The target is molybdenum cofactor guanylyltransferase from Sphingobium phenoxybenzoativorans.

Target sequence: MTAGARRLGAIIAGGQSQRFGSDKAMAMIDGRPMIDHVIAALRPQVDELVICGRAWPGLSSIADYPVQGFGPLGGLCAALDHAARGNFDAVLTTPVDVLPVPANLGDLLSGESAAVFERQYLIGHWPVRYRDALLTHIQEGGRRAFRAWLDTVEVRYAPEPFPMHNVNFVEDMPKEI

Starting minibinder sequence: MTKEEMKKKLEELKIKIIKLEDIGQELLKKQQKLSVDDEEFQKIFEKFKKVEIEIYILRKKYYEVKNELAKKNQ

This is the structural model for those sequences.
Amino acid sequence: MTAGARRLGAIIAGGQSQRFGSDKAMAMIDGRPMIDHVIAALRPQVDELVICGRAWPGLSSIADYPVQGFGPLGGLCAALDHAARGNFDAVLTTPVDVLPVPANLGDLLSGESAAVFERQYLIGHWPVRYRDALLTHIQEGGRRAFRAWLDTVEVRYAPEPFPMHNVNFVEDMPKEI
Amino acid sequence: MTKEEMKKKLEELKIKIIKLEDIGQELLKKQQKLSVDDEEFQKIFEKFKKVEIEIYILRKKYYEVKNELAKKNQ
């Protein structure tokens, strides 16, 4: 590893409803939007942090790549492409709707092959070399389900270090973490 | 603000937010018709990001007023 591994953090936000009353990123937890809790947990663990598929104050936004309509795979592909162009070694991904986020994702998920959590498989560590396989999958019109693509590549499933929960809020229903 | 004033403000904010969300959806539809490498895609994506930030500002204000109203109902 040269000067330490460089990690891009990517919050995968495309494909979720952003309609008023159903936008999970804006769900209030302890007086702050849910996504701000995700940002606070992820930012210290990465060298740069981006959001894929939407905009958020204080974050660089990137569009899903190479096309729209591939759900979380489009976000992951955009992040891997951005990391490759920026000479990052790997991407750390999170969705917007899972808390708490472990503070030591590098320790839990780093390796030569990609790793994701068993239940929360949108939280993962992706070496940049996975970009080309994912790009080809999307360009060939492959299956759009994230789990279906995971079955086609070398990936380790790591146990969650503690319970992590998908937040299923309706408008104006903040929950404690 | 009175309870009635807060309820009126919430409705005004909701209308503005929904109108901006409709604009954002139109911008997303335009993006779907373009290559990511197209210069026009990038222009539309910049507009989309600005709309998203404006929606955030209005939603934050909406939740502030809604929380204040909830305190008065207790």

All structures and binding effects described here were computed, and none was measured in an experiment.

## Mutant 1: Y62W

Y62W, in the binder's second helix, ranked better than the starting design. The tyrosine had rested against target F20, and tryptophan kept that contact while reaching target D172. Binder K14 also met target M173. The larger ring probably covered more of this surface, and the mutation was kept.

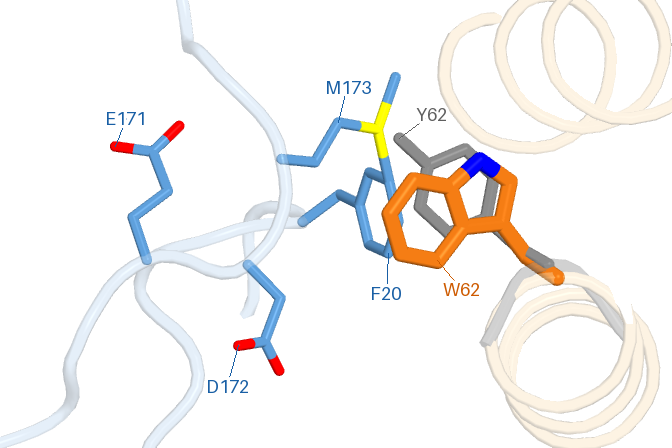
Y62W beside target F20 and D172, with the old side chain in gray, the new one in orange and target residues in blue. In every panel, a dashed line is a polar contact in that particular model; only those that persist from model to model count as bonds in the text.

## Mutant 2: F41Y

F41Y, early in the second helix, was predicted to strengthen binding and was carried forward. Phenylalanine had lain against target A63 and Q68. Tyrosine instead touched target V67 and formed hydrogen bonds to the backbone of D64 and Q68. Its added hydroxyl plausibly anchored the ring to polar groups exposed along this loop.

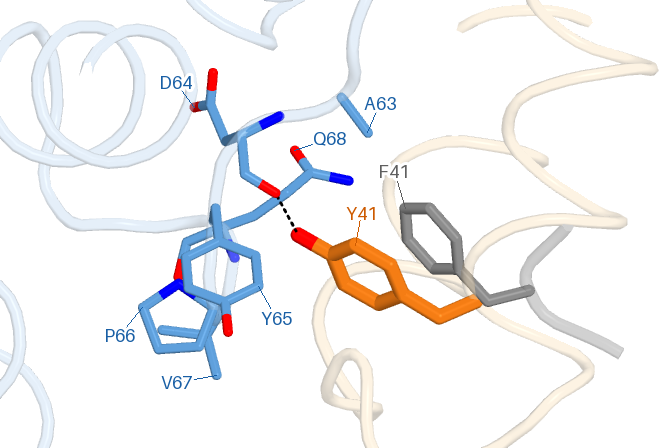
F41Y beside the target loop from A63 to Q68.

## Mutant 3: I53L

I53L ranked level with the best design so far and was set aside. In the middle of the second helix, both side chains sat against target A55, W56 and P57, suggesting that this nonpolar patch accepted either branching pattern.

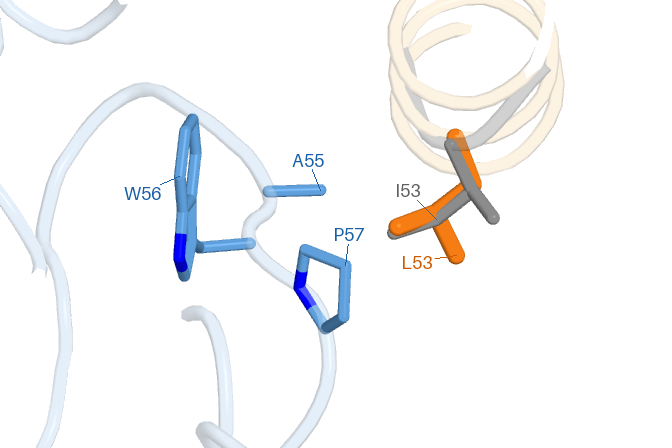
I53L with target A55, W56 and P57.

## Mutant 4: Y41E

With Y41E, the design ranked far worse, so tyrosine stayed. The mutant could not be placed reliably on the target, leaving its contacts unknown. Glutamate lacks the ring that had met target V67 and cannot donate a hydrogen bond to a backbone carbonyl, either of which may have mattered.

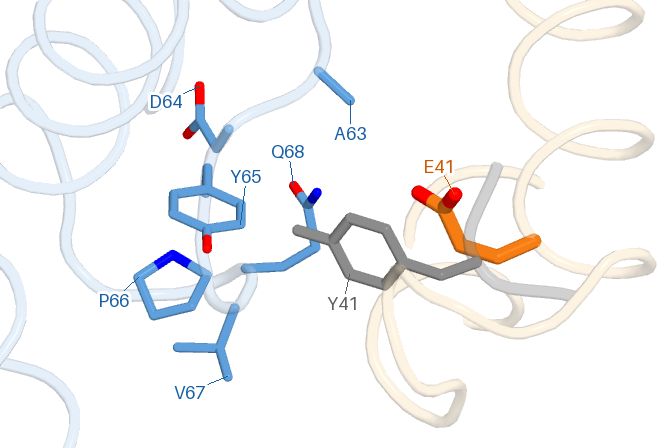
Y41E with target D64, V67 and Q68.

## Mutant 5: R59D

R59D, in the second helix, was predicted to weaken binding and was dropped. Arginine had formed a salt bridge with target D23, bonded to the backbone of Q18 and lain against F20 and M26, though it sat near the target's positive R54. Aspartate only grazed F20 and M26. Bringing a negative charge toward D23 may have added to the cost of shortening the side chain.

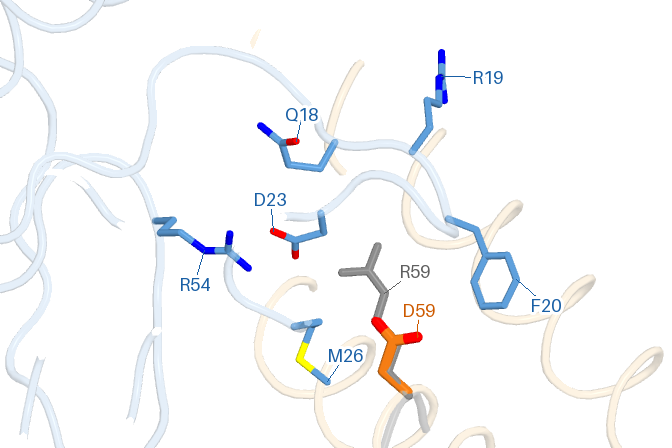
R59D among target Q18, F20, D23, M26 and R54.

## Mutant 6: E21D

E21D, in the first helix, made little difference to the ranking and was not kept. The shorter acid still touched target F20 but lost the hydrogen bond to its backbone and the contact with R19. Binder D22 also lost its salt bridge to target R19. New contacts elsewhere, including binder I18 with target F20, may have compensated.

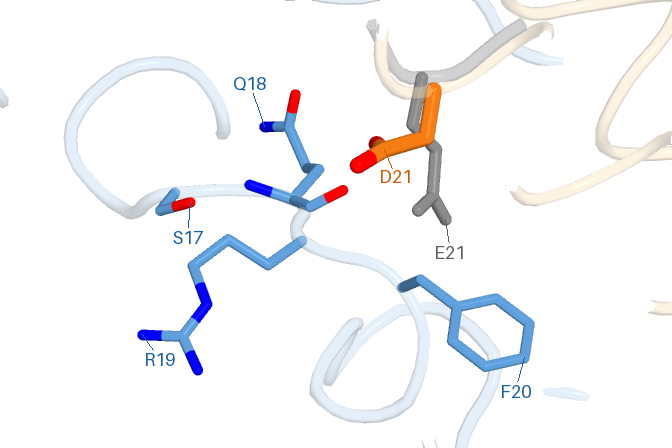
E21D beside target R19 and F20.

## Mutant 7: K66Y

K66Y, late in the second helix, ranked worse and was discarded. Lysine had made no lasting contact, whereas tyrosine reached target P174. However, binder L28 separated from target Q16 and S17, and binder F45 from target G53. Other contacts appeared, so the cause of the decline was unclear.

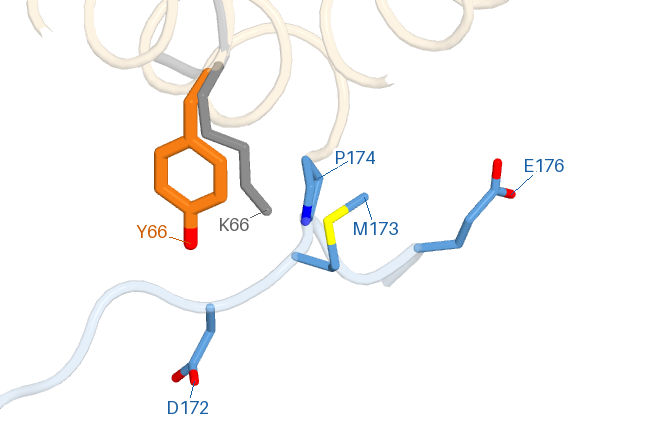
K66Y near target D172, M173, P174 and E176.

## Mutant 8: Y41P

A large predicted loss of binding followed Y41P, which was rejected. Proline held none of the tyrosine's contacts with target D64, V67 and Q68. The binder shifted, and its V36 lost a backbone hydrogen bond to target P66. As with glutamate, losing the aromatic anchor was a likely cause, and proline may also have strained the helix.

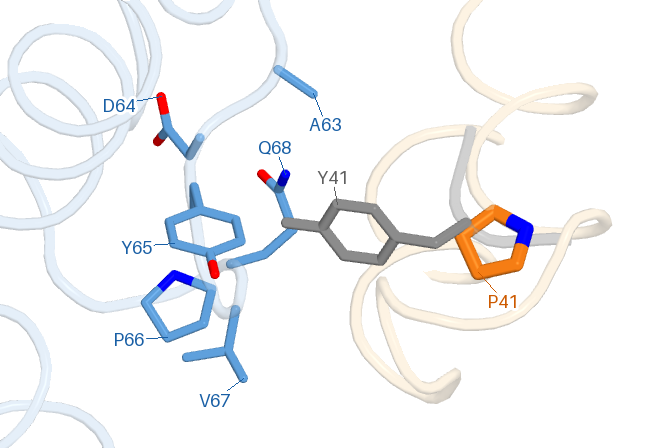
Y41P beside the target loop from A63 to Q68.

## Mutant 9: R59T

R59T left the ranking essentially unchanged, and arginine remained. Of arginine's partners on the target, threonine retained only M26. The salt bridge to target D23 therefore looked dispensable. Since a small neutral residue was tolerated here, aspartate's poorer result more likely reflected its charge than its size.

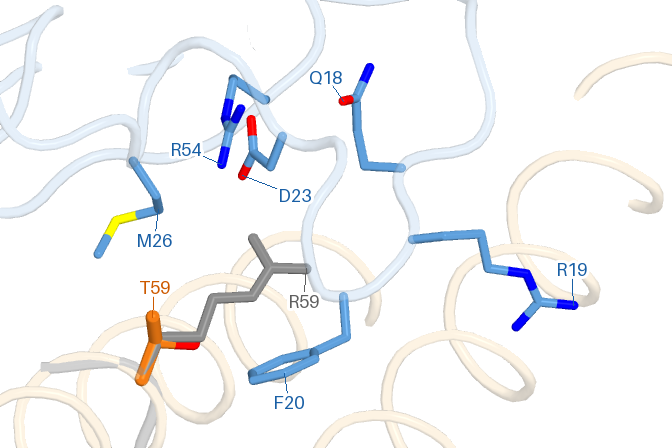
R59T with target Q18, F20, D23 and M26.

## Mutant 10: K60M

K60M ranked better and joined the best design so far. From the second helix, lysine had only brushed target M26, while methionine settled against target P33. A flexible, uncharged side chain probably suited the nonpolar proline ring. The gain came even though binder L28 lost touch with target Q16 and S17.

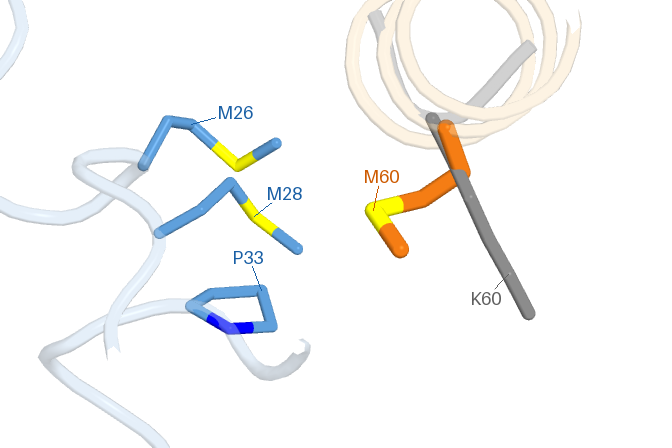
K60M with target M26, M28 and P33.

## Mutant 11: I53L

Tried again with M60 present, I53L had no appreciable effect on predicted binding. Leucine once more matched isoleucine's contacts with target A55, W56 and P57, and isoleucine was retained. Binder R59 lost its salt bridge to target D23 without evident penalty, in keeping with the threonine result.

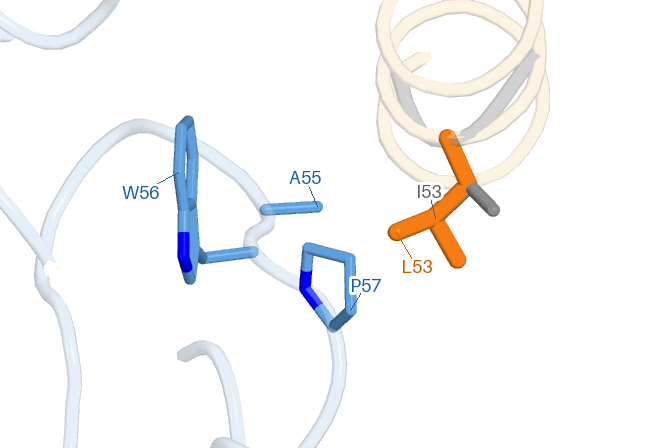
I53L against target A55, W56 and P57.

## Mutant 12: R59Y

R59Y was predicted to strengthen binding and was adopted. Tyrosine gave up the salt bridge to target D23 but kept the contacts with F20 and M26, reached P174 and formed a hydrogen bond to the backbone of G21. Taken with aspartate and threonine, this suggested a site that rewarded broad nonpolar contact and a neutral hydrogen bond more than charge pairing.

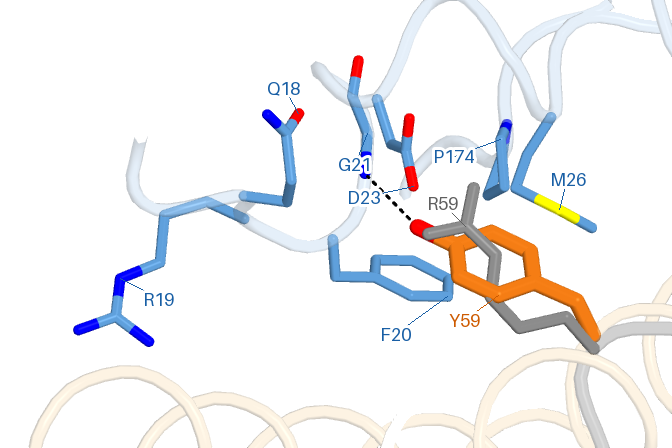
R59Y among target F20, G21, D23, M26 and P174.

## Mutant 13: F45W

F45W, in the second helix, ranked about the same as the best design so far and was not taken further. Tryptophan preserved the contacts with target G53, S61, I62 and A63 and added R54. Meanwhile binder F48 lost target R54, and binder Y59 and Y63 lost target P174. The bigger ring seemed to trade contacts without a net gain.

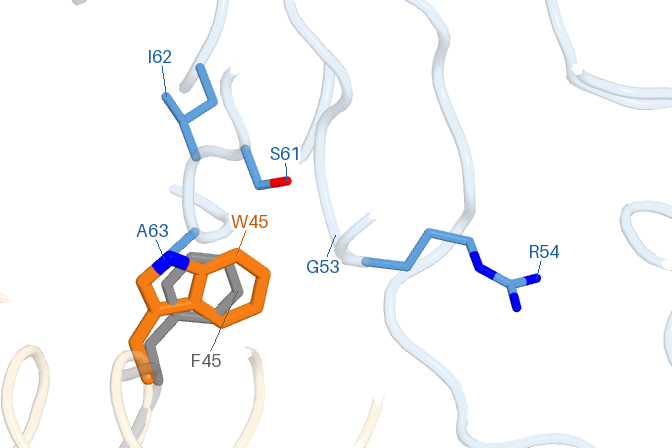
F45W with target G53, R54, S61, I62 and A63.

## Mutant 14: V36A

Predicted binding held steady with V36A, in the loop between the binder's helices, and valine was left in place. Alanine still touched target Y65 and P66 and kept the backbone hydrogen bond to P66. This position appeared to rely more on its main chain than on side-chain bulk.

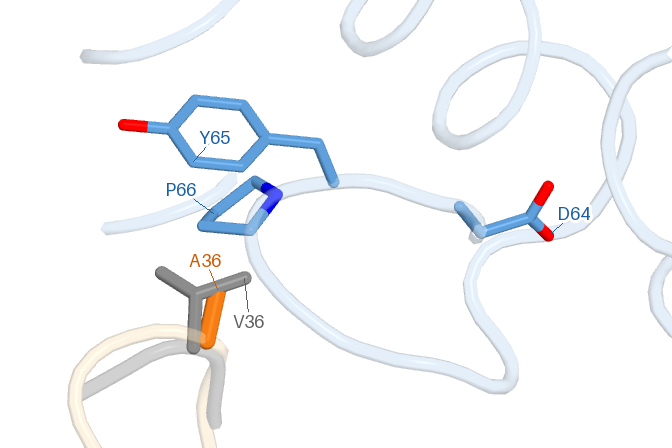
V36A beside target D64, Y65 and P66.

## Mutant 15: K66Y

K66Y, now tested with Y59 and M60 present, ranked far worse and was again discarded. Lysine had skimmed target K175, and tyrosine made only glancing contact with target I177. The binder moved, parting its I18 from target F20 and its Y59 from target P174, and breaking the hydrogen bond from its Y63 to the backbone of target D172. The ring may have been hard to accommodate beside the target's C-terminal stretch.

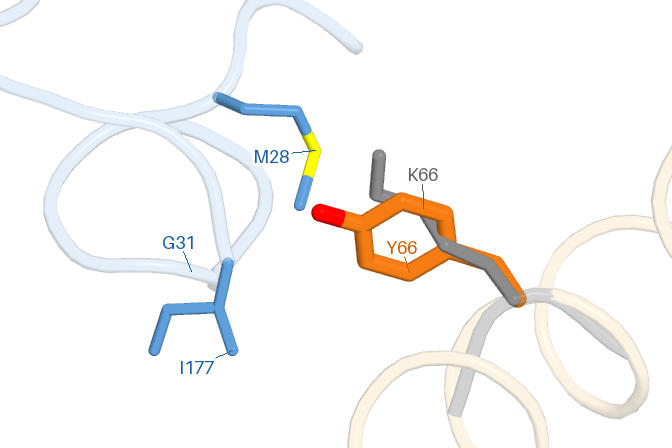
K66Y with target M28, G31 and I177, the old binder laid onto the new pose.

## Mutant 16: L10F

L10F, in the first helix, ranked neither better nor worse, so leucine stayed. Phenylalanine kept the contact with target I177 and extended to P174, but binder Y59 and W62 both lost that proline. The new ring may simply have taken over surface that was already covered.

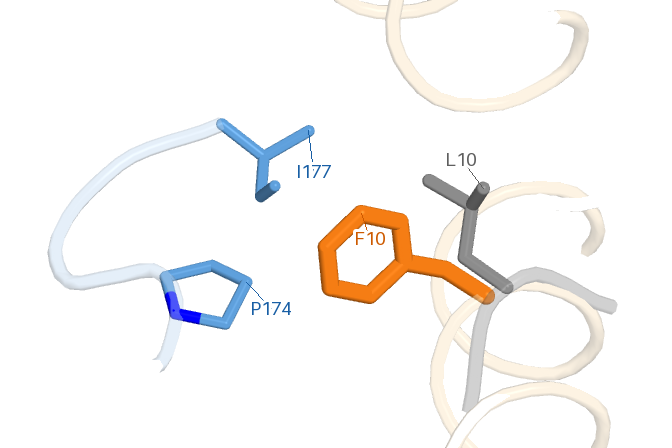
L10F with target P174 and I177.

## Mutant 17: Q25R

The ranking hardly moved with Q25R, also in the first helix, and the mutation was not kept. Arginine still touched target S17 but lost glutamine's hydrogen bond to it and brought a positive charge near target R19. Gains elsewhere, such as a hydrogen bond from binder Q31 to target Q68, may have offset this.

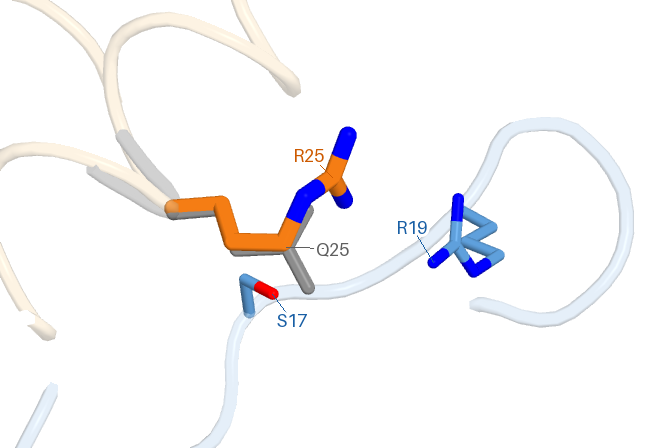
Q25R beside target S17 and R19.

## The resulting design

The best design overall was mutant 12, carrying F41Y/R59Y/K60M/Y62W. It ranked far better than the start, and its interface was predicted with confidence.

Final sequence: MTKEEMKKKLEELKIKIIKLEDIGQELLKKQQKLSVDDEEYQKIFEKFKKVEIEIYILYMKWYEVKNELAKKNQ

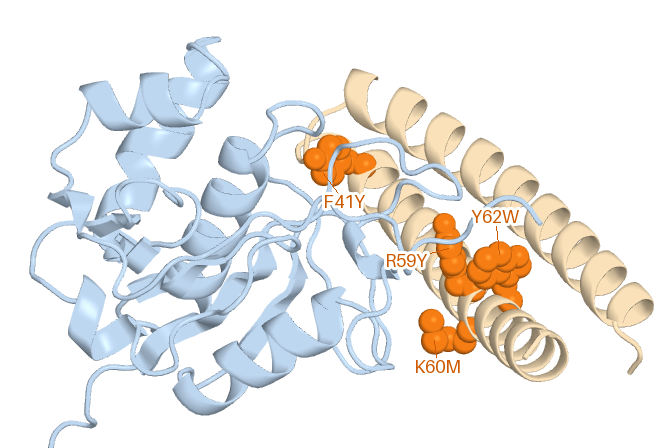
The final complex, with the target in pale blue, the binder in pale orange and side chains that differ from the start as orange spheres.

## What this target wants

The predictions favored a binder that gripped two regions of the target. Around target F20, M26 and P174, they favored aromatic side chains, with tyrosine at binder position 59 and tryptophan at 62, and methionine at 60 to reach target P33. Binder K14, I17, I18 and E21 also surrounded target F20. At the target loop from D64 to Q68, they favored tyrosine at binder position 41, combining a ring with hydrogen bonds to the backbone.

Between these regions, binder F45, I53 and Y56 supplied nonpolar contact, and binder E52 paired with target R54, although Y56 and E52 were never varied. Leucine served as well as isoleucine at 53, larger rings at 10 and 45 brought no net gain, and binder positions 21, 25 and 36 tolerated the substitutions tried.

The predictions disfavored glutamate or proline at binder position 41, aspartate at 59 and tyrosine at 66. Overall, they favored uncharged side chains that added nonpolar contact or backbone hydrogen bonds while leaving the binder seated as before.